Target, a DUF4219 domain-containing protein from Prunus armeniaca: MERQYGSSSHPPQFNGENYGEWKARIQAYIWAQGDDVWDLVLEGYAAPTKTERTIEKRKIETKDGVEEKDVVVSEFQIPKPKIEWTAEEKAMSVYNQKGIHAIFVAISSEQFAHIRNCKTSKEVWDNLIIVQGE

Starting antibody Fv, heavy chain (HC) and light chain (LC): VH: QVQLQESGPGLVKPSETLSLTCTVSGGVFDSRNFLWTWIRQSPGKGLEWIGHINNDGSAYYNPSLKSRLTISIDTSKTQFSLKLSSVTAADTAIYYCVRIRRRLFTIIWGQGTMVTVSS VL: DIQMTQSPSSLSASVGDRVTITCQASQDIDKELNWYQQKPGKAPKLLIYDASNLATGVPSRFSGSGSGTDFTFTISSLQPEDIATYFCQHIDDDSSAFGGGTKVEIK

This is the structural model for those sequences.
């Protein structure tokens, strides 16, 4: 049986018993890695996006006469390439992965099957709560 | 989704104390990452920082208001509050409660509440 | 205490024009400066944090630069939806101060 209580180098292991106690201990473990890691478990990580634009040249009547100007026809969000991420955006991604990893290595293969496709630590946390009936 | 909602009287008489509460729901409250902030905007004027408070109760105030100002926090109720004593017509403004995150900066504004100081 | 001097107080420009707004801090604030857009009846919206970082979802026509005491905010090509008042803000753990604002209009 794996240790349920964890240590500074290992997360507390969930053996299927005493979920409430384990939940409090895993929360403490994740929070000890930093407020930023735990904050994302609660509020959710969103990957950075950037705005793309479709532009047309149009003739526009102004006070100074008719001018040909670029006019934005549409704007939409696309994923921001990682090469363009700021230091802050990179850090947030790492905090999300730390939260995911802590939970993934703390649970059994049976529990893992319910959350293996989650992309954020909030999704992992919230789905684990649902599975445990809380 | 984190939400901040101001509550309190919309009308306050001169020389009395303006008292507002911000109720926070749907997000993190008890974290060192946040500055729980009051900001006001007078009609037709710019923004003025009133002060902010940490989750540990440490508060910091705009020097121009400090002698009349108390900001407090109650983590058990997920609330923080503002008291501004001895108000005058100059304190008439829209008051916002705001969550400001350190370093990896994000900001969440309340809806704002109009407070009028009038006899 | 730190004071922010923002200029100009208002400006008019045409669609497609480059718009520049400046803020000067009364003392060195490193890069601890944010830029906001505010439309009538709404709370301010964060555009730029830490002098030059674009907030999530903000169009790339907005930019910021500077450090120390002198800061610049630029709209590279003004759009009709950019009509608003713009504010700079210094904030650290101990204090905050706003600039006086710049009203941007289309001429």
């Amino acid at each position: 049986m794996e240790r349920q209580y964890g240590s500074s180098s290992h997360p507390p292991q969930f053996n299927g018993e005493n979920y409430g106690e384990w939940k409090a201990r895993i929360q403490a473990y994740i929070w000890a890695q930093g407020d930023d890691v735990w904050d994302l478990v609660l509020e959710g990580y969103a990957a950075p996006t950037k705005t793309e634009r479709t532009i047309e040249k149009r003739k526009i009547e102004t006070k100074d006469g008719v001018e040909e100007k670029d006019v934005v026809v549409s704007e939409f969000q696309i994923p921001k390439p990682k090469i363009e991420w700021t230091a802050e955006e990179k850090a947030m991604s790492v905090y999300n992965q730390k939260g995911i990893h802590a939970i993934f290595v703390a649970i059994s293969s049976e529990q893992f099957a319910h959350i293996r496709n989650c992309k954020t630590s909030k999704e992992v946390w919230d789905n684990l709560i649902i599975v445990q009936g809380e | 989704q984190v939400q901040l909602q101001e509550s309190g009287p919309g009308l306050v008489k001169p020389s009395e104390t303006l008292s507002l509460t911000c109720t926070v729901s749907g997000g993190v409250f008890d974290s060192r990452n946040f500055l729980w902030t009051w900001i006001r905007q007078s009609p037709g004027k710019g923004l003025e920082w009133i002060g902010h408070i940490n989750n540990d109760g440490s508060a910091y105030y705009n020097p121009s208001l400090k002698s009349r100002l108390t900001i407090s926090i109650d983590t058990s109720k997920t609330q923080f509050s503002l008291k501004l004593s001895s108000v005058t017509a100059a304190d008439t403004a829209i008051y916002y409660c705001v969550r400001i995150r350190r370093r990896l900066f994000t900001i969440i504004w309340g809806q704002g509440t109009m407070v009028t100081v009038s006899s | 205490d730190i004071q922010m001097t923002q200029s100009p107080s208002s400006l008019s420009a045409s669609v497609g024009d480059r718009v520049t707004i400046t803020c000067q801090a009364s003392q060195d604030i490193d890069k601890e400066l944010n830029w906001y857009q505010q439309k009538p009846g709404k709370a301010p919206k964060l555009l730029i944090y830490d002098a030059s970082n674009l907030a999530t979802g903000v169009p790339s026509r907005f930019s910021g630069s500077g450090s120390g005491t002198d800061f610049t905010f630029t709209i590279s090509s003004l759009q009709p939806e950019d009509i608003a008042t713009y504010f700079c803000q210094h904030i650290d753990d101990d204090s905050s101060a706003f600039g006086g604002g710049t009203k941007v209009e289309i001429k």

The site centred on a strongly acidic helical surface of the target, formed by Asp35, Asp36, Asp39 and Glu43 together with Trp31 and Leu42. A second helical stretch supplied Glu88, Glu89, Met92 and Tyr95, and the site extended onto strands and loops that included Pro48, Thr49, Thr51, Arg53, Glu75 and Thr86. Residues were numbered sequentially along each chain, not by an antibody convention. All structures and binding effects described here were computed, and none was measured.

In the starting design, HC CDR-H1 lay along the acidic surface through Val28, Ser31, Arg32 and Asn33. HC CDR-H3 added salt bridges from Arg99, Arg101 and Arg103, and a nonpolar contact from Leu104. Each round applied its mutations to the best design so far and was judged against it.

The first round introduced HC p.Arg101Gly, and of the two designs, the predicted better binder was the starting one, by a wide margin. HC Arg101 had formed salt bridges with target Asp36 and Asp39, whereas the glycine variant could not be placed on the target with confidence. Glycine removes the positive charge and loosens the backbone, and either effect could have weakened the hold of CDR-H3 on these neighbouring carboxylates.

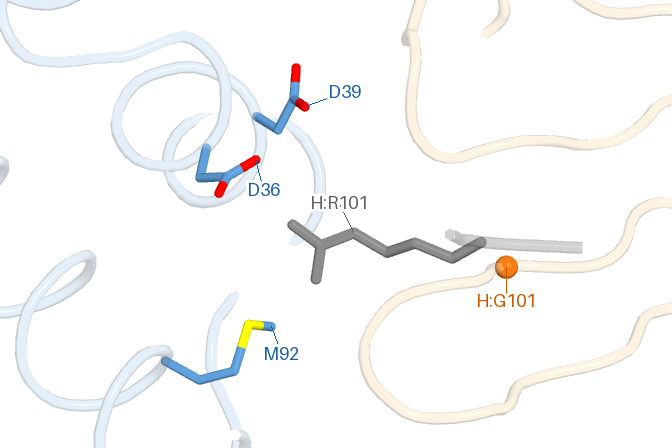
HC p.Arg101Gly beside target Asp36, Asp39 and Met92, with the old side chain in gray, the new residue in orange and the target's residues in blue. Dashes in these pictures mark polar contacts in a single prediction; the discussion ignores those that don't recur across predictions.

Applied together in the second round, HC p.Asn33Phe and HC p.Arg101Asn strongly disfavored predicted binding. HC Asn33 had hydrogen bonded to target Asp36 and Asp39, the same residues held by HC Arg101, and no reliable complex emerged once both were replaced. The effects could not be separated, although the result fitted the idea that those aspartates needed a cationic partner at HC position 101.

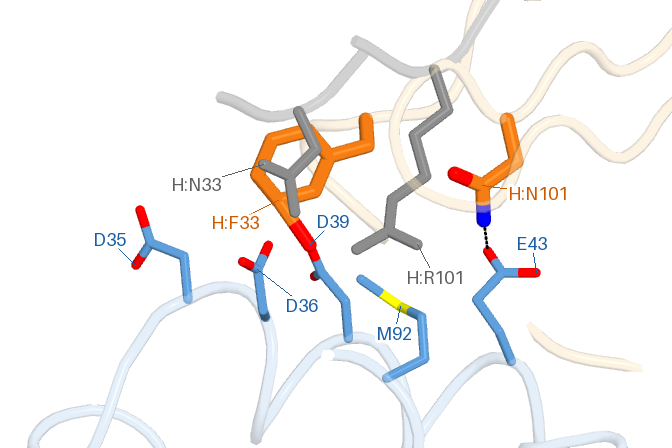
HC p.Asn33Phe and HC p.Arg101Asn with target Asp35, Asp36, Asp39, Glu43 and Met92.

With HC p.Asn33Trp included in the third round, the binder was expected to underperform the best design so far by a large amount. A compact amide that hydrogen bonded to target Asp36 and Asp39 gave way to the largest aromatic side chain, and the binding mode became uncertain. As this was the only mutation, the loss belonged to it, plausibly because an indole ring was too bulky to sit against the acidic helix.

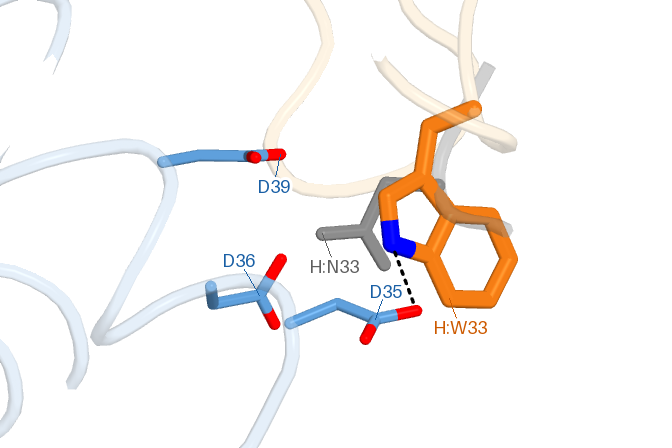
HC p.Asn33Trp with target Asp35, Asp36 and Asp39.

For HC p.Ser31Arg with HC p.Arg103Leu, in the fourth round, the computed binding verdict was much worse. HC Ser31 had hydrogen bonded to target Asp39 and HC Arg103 had paired with target Asp36, while the variant had no dependable placement. An arginine might seem suited to an acidic surface, but it needs far more room than serine. Crowding at HC position 31 was therefore one possible cause, although the leucine could also have contributed.

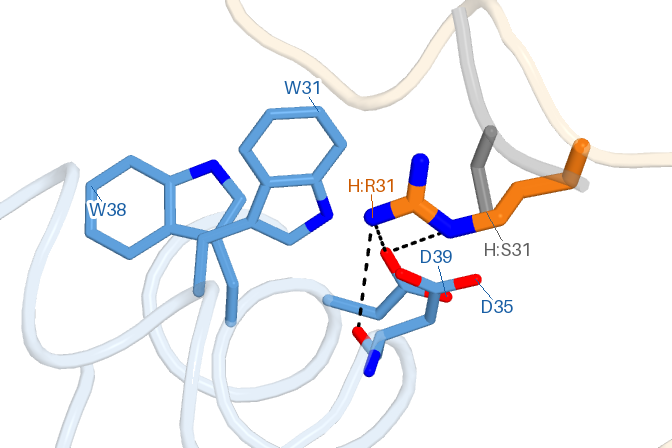
HC p.Ser31Arg with target Trp31, Asp35, Trp38 and Asp39.

Introduced in the fifth round, HC p.Val28Ala and HC p.Ser31Gly were a major setback for predicted binding. HC Val28 had rested against target Asp39, Leu42 and Glu43, with a hydrogen bond from its backbone to Glu43. Alanine offered less surface for that packing, and glycine lacked the hydroxyl that had bonded to target Asp39. No convincing complex was obtained, which suggested that trimming both side chains left CDR-H1 with too little grip.

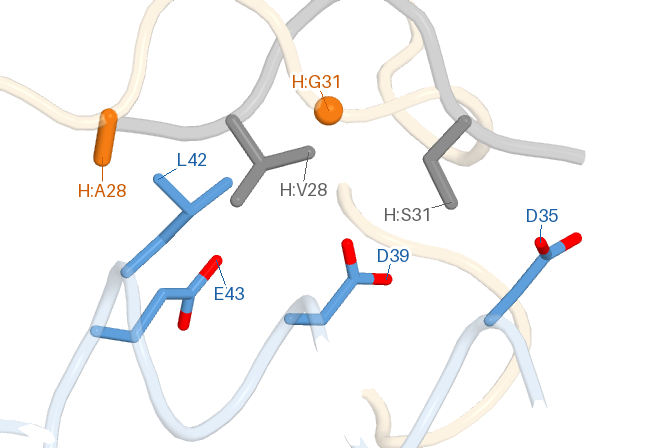
HC p.Val28Ala and HC p.Ser31Gly with target Asp35, Asp39, Leu42 and Glu43.

The sixth round tested HC p.Arg103Asn, which, per the model, probably boosted affinity for the target. The salt bridge from HC Arg103 to target Asp36 disappeared, and the asparagine only grazed target Glu88, so the contacts did not explain the gain. One possibility was that Asp36, already paired with HC Arg101, profited little from a second long, flexible cation. The variant became the best design so far, and HC Asn103 was carried forward.

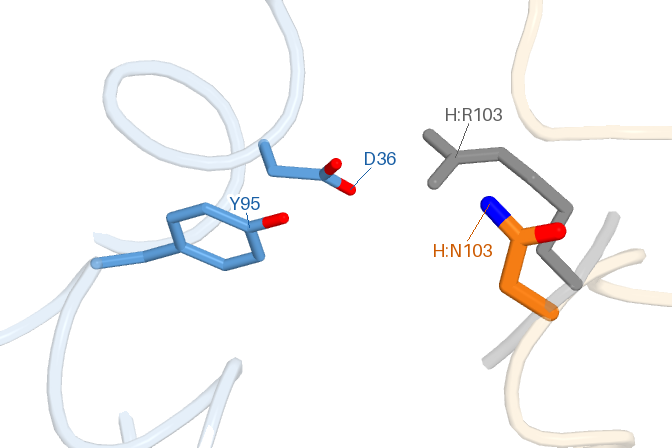
HC p.Arg103Asn with target Asp36 and Tyr95.

The seventh round combined HC p.Arg32Ile with HC p.Phe34Arg, and between this variant and the best design so far, the latter was predicted to bind far better. HC Arg32 had held target Asp35 by a salt bridge and a backbone hydrogen bond, while HC Phe34 had only brushed target Asp39 and Glu43. The variant's position on the target was unresolved. Shifting the arginine along the loop preserved the net charge, so its placement, or the structural support of the phenylalanine, appeared to matter more than charge alone.

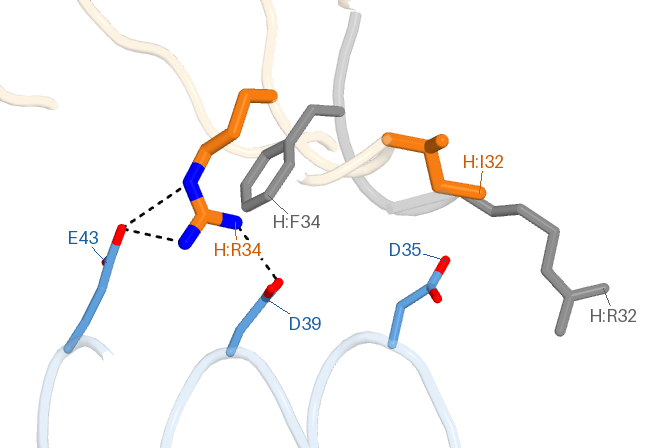
HC p.Arg32Ile and HC p.Phe34Arg with target Asp35, Asp39 and Glu43.

In the eighth round, HC p.Ser31Lys and HC p.Asn33Leu together weighed heavily against predicted binding. They replaced the small polar side chains that had hydrogen bonded to target Asp39 and, in the case of HC Asn33, to Asp36 as well. No trustworthy complex was found. Neither mutation was isolated, but a long lysine and a branched hydrocarbon may both have fitted poorly where the loop ran close to the helix.

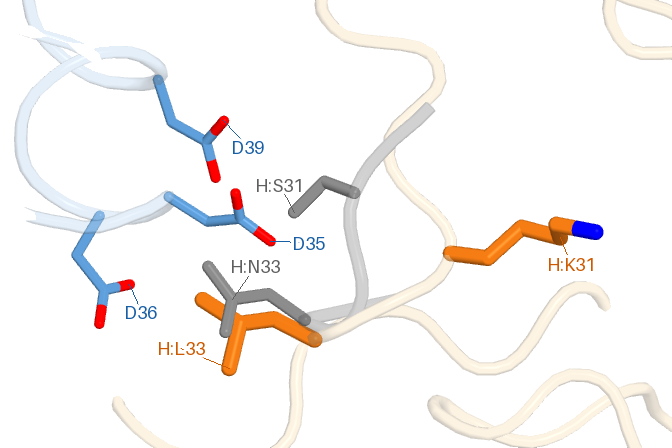
HC p.Ser31Lys and HC p.Asn33Leu, laid onto the earlier design's pose, with target Asp35, Asp36 and Asp39.

Carrying HC p.Ser31Asn and HC p.Arg101Gly, the binder of the ninth round was expected to fall far short of the best design so far. The serine hydrogen bond to target Asp39 and the arginine salt bridges to target Asp36 and Asp39 were exchanged for an uncertain binding mode. Because the glycine alone had been very damaging in the first round, little could be inferred about asparagine at HC position 31, except that it did not compensate.

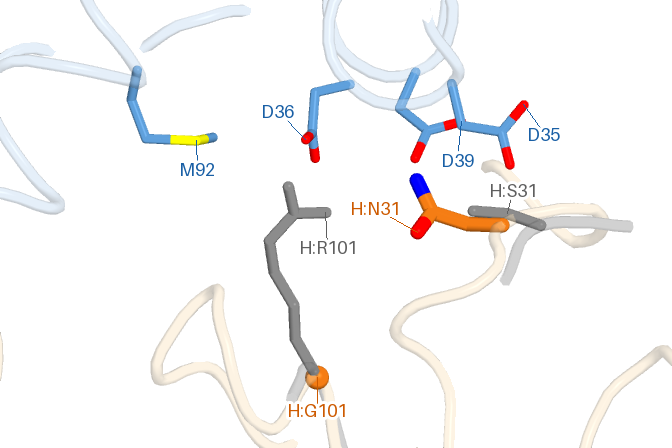
HC p.Ser31Asn and HC p.Arg101Gly, laid onto the earlier design's pose, with target Asp35, Asp36, Asp39 and Met92.

The tenth round made HC p.Ser31His alone, and modelled binding worsened sharply. Where the serine had hydrogen bonded to target Asp39, the histidine variant found no well-defined arrangement. Histidine can also donate a hydrogen bond, so the position seemed to require the short reach and small volume of serine, and not merely a polar group.

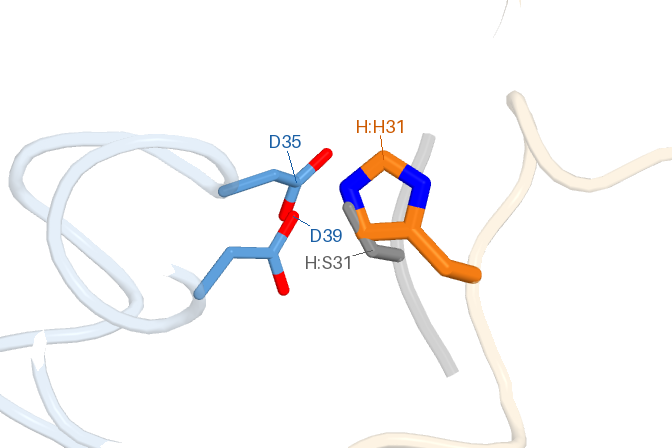
HC p.Ser31His with target Asp35 and Asp39.

Introduced in the eleventh round, HC p.Asn33Pro and HC p.Asn55Ile were a large improvement for predicted binding. The proline gave up the hydrogen bonds to target Asp36 and Asp39 and lay against target Asp35 instead. HC position 55, in CDR-H2, made no persistent contact with the target before or after. CDR-H3 also settled differently: HC Asn103 gained a hydrogen bond to target Asp36, HC Leu104 left target Glu88 and gained packing on Tyr95, and HC Phe105 came to rest on Glu88.

The hydrogen bonds of HC Asn33 were thus dispensable in this setting, which pointed to size or shape as the difficulty with the earlier replacements. The compact proline ring may have stiffened CDR-H1 in a suitable conformation, but an indirect contribution from the isoleucine could not be excluded. Both mutations were carried forward in the new best design so far.

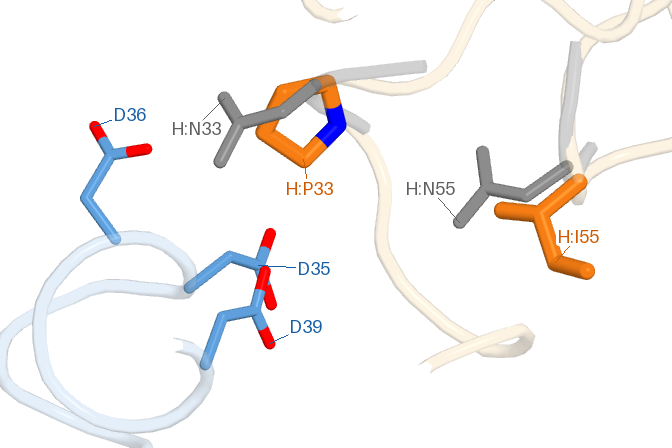
HC p.Asn33Pro and HC p.Asn55Ile with target Asp35, Asp36 and Asp39.

The twelfth round paired HC p.Pro33Leu with LC p.Asn53Trp, which, according to the model, probably lowered affinity greatly. HC Pro33 had packed against target Asp35, and LC Asn53, in CDR-L2, against target Thr86. The variant could not be positioned reliably. Leucine would have released the backbone constraint of proline while adding bulk, and tryptophan might have crowded the target's loop, so either could have been responsible.

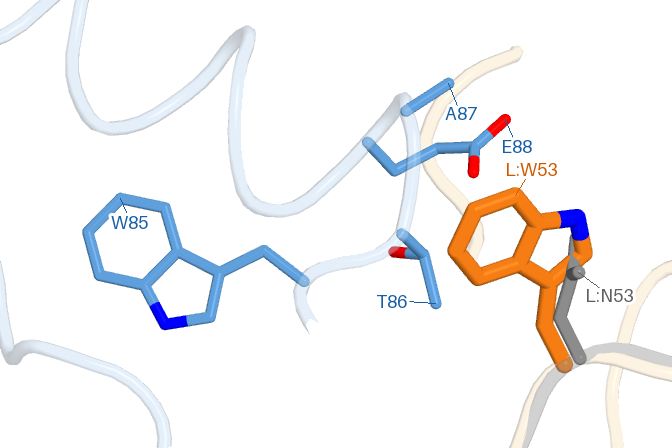
LC p.Asn53Trp, laid onto the earlier design's pose, with target Trp85, Thr86, Ala87 and Glu88.

In the thirteenth round, HC p.Asp30Asn and HC p.Leu104Phe gave a variant that was predicted to be much the poorer binder beside the best design so far. Locally, the contacts grew. HC Asn30 packed on target Trp31, which the aspartate had scarcely reached, and HC Phe104 kept the leucine's contacts with target Met92 and Tyr95 while adding Asp36, Glu88 and Ala91. Elsewhere, however, HC Arg101 lost its packing on target Asp36, and LC Tyr49 lost both its hydrogen bond and its packing with target Thr86. The larger ring may have displaced its neighbours, although the mutation at HC position 30 could have shared in the effect.

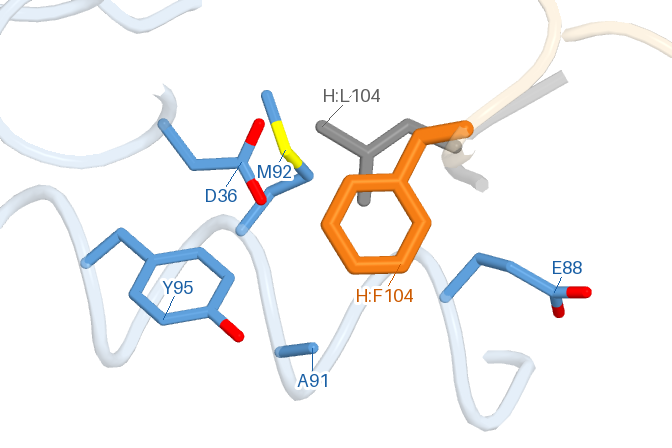
HC p.Leu104Phe with target Asp36, Glu88, Ala91, Met92 and Tyr95.

Applied in the fourteenth round, HC p.Ser31Lys and HC p.Arg32Leu markedly disfavored computed binding. HC Ser31 had bonded to target Asp39, and HC Arg32 had engaged target Asp35 through packing, a salt bridge and its backbone. No credible complex remained. As in the seventh round, a positive charge placed nearby did not make up for the arginine, again suggesting that the exact geometry mattered.

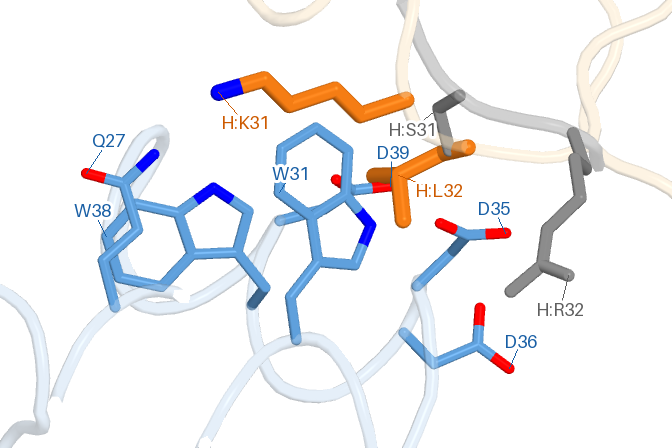
HC p.Ser31Lys and HC p.Arg32Leu, laid onto the earlier design's pose, with target Trp31, Asp35, Asp36, Trp38 and Asp39.

With HC p.Ser31Thr and LC p.Thr56Arg included in the fifteenth round, the binder was expected to trail the best design so far badly. HC Ser31 had hydrogen bonded to target Asp39, while LC Thr56 had packed on target Pro48 and bonded to the backbone of target Thr49. The variant's binding mode was left in doubt. Threonine retains a hydroxyl but adds a methyl group that might not fit, and arginine is poorly shaped to replace a short bond to a backbone. Their contributions could not be told apart.

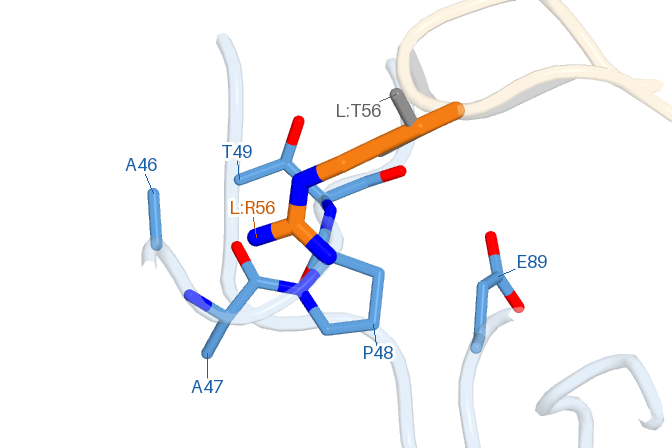
LC p.Thr56Arg, laid onto the earlier design's pose, with target Ala46, Ala47, Pro48, Thr49 and Glu89.

The best design overall was that of the eleventh round, carrying HC p.Asn33Pro, HC p.Asn55Ile and HC p.Arg103Asn. It was predicted to bind far better than the starting design, with moderate confidence in the modelled interface.

Final design: VH: QVQLQESGPGLVKPSETLSLTCTVSGGVFDSRPFLWTWIRQSPGKGLEWIGHINIDGSAYYNPSLKSRLTISIDTSKTQFSLKLSSVTAADTAIYYCVRIRRNLFTIIWGQGTMVTVSS VL: DIQMTQSPSSLSASVGDRVTITCQASQDIDKELNWYQQKPGKAPKLLIYDASNLATGVPSRFSGSGSGTDFTFTISSLQPEDIATYFCQHIDDDSSAFGGGTKVEIK

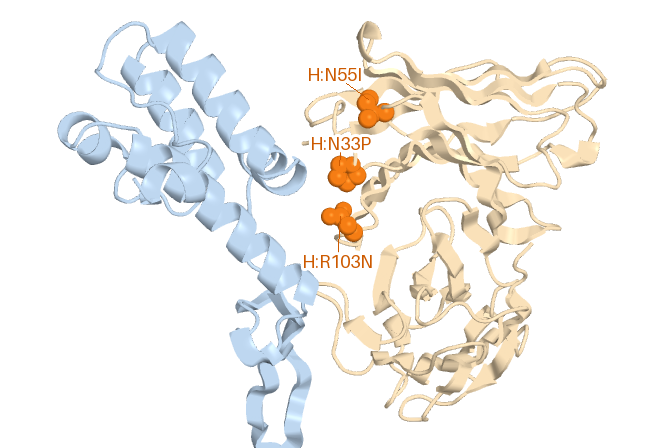
The whole final complex, with the target in pale blue, the binder in pale orange and the side chains that differ from the start as orange spheres.

Taken together, the predictions favored well-placed arginines against the acidic helix: HC Arg101 at target Asp36 and Asp39, HC Arg32 at target Asp35, and HC Arg99, which was never varied, at target Glu43. Between them, they favored compact side chains, namely valine at HC position 28 for packing, serine at 31 for its short hydrogen bond, proline at 33 (seen only with HC Ile55) and neutral asparagine in preference to arginine at 103. The second helix was met by nonpolar residues, with HC Leu104 on target Met92 and Tyr95 and HC Phe105 on target Glu88. The light chain completed the interface, with LC Tyr49 and Asn53 at target Thr86, LC Thr56 and Gly57 along the target segment from Pro48 to Thr51, and LC Glu81 paired with target Arg53.

The clearest things to avoid, each predicted from a single mutation, were glycine at HC position 101, tryptophan at 33 and histidine at 31. Every other variant that replaced HC Ser31 or Arg32, or enlarged HC Leu104, LC Asn53 or LC Thr56, was also disfavored, though always alongside a second mutation. Overall, the predictions favored a close fit and exact charge pairing over additional positive charge or bulk.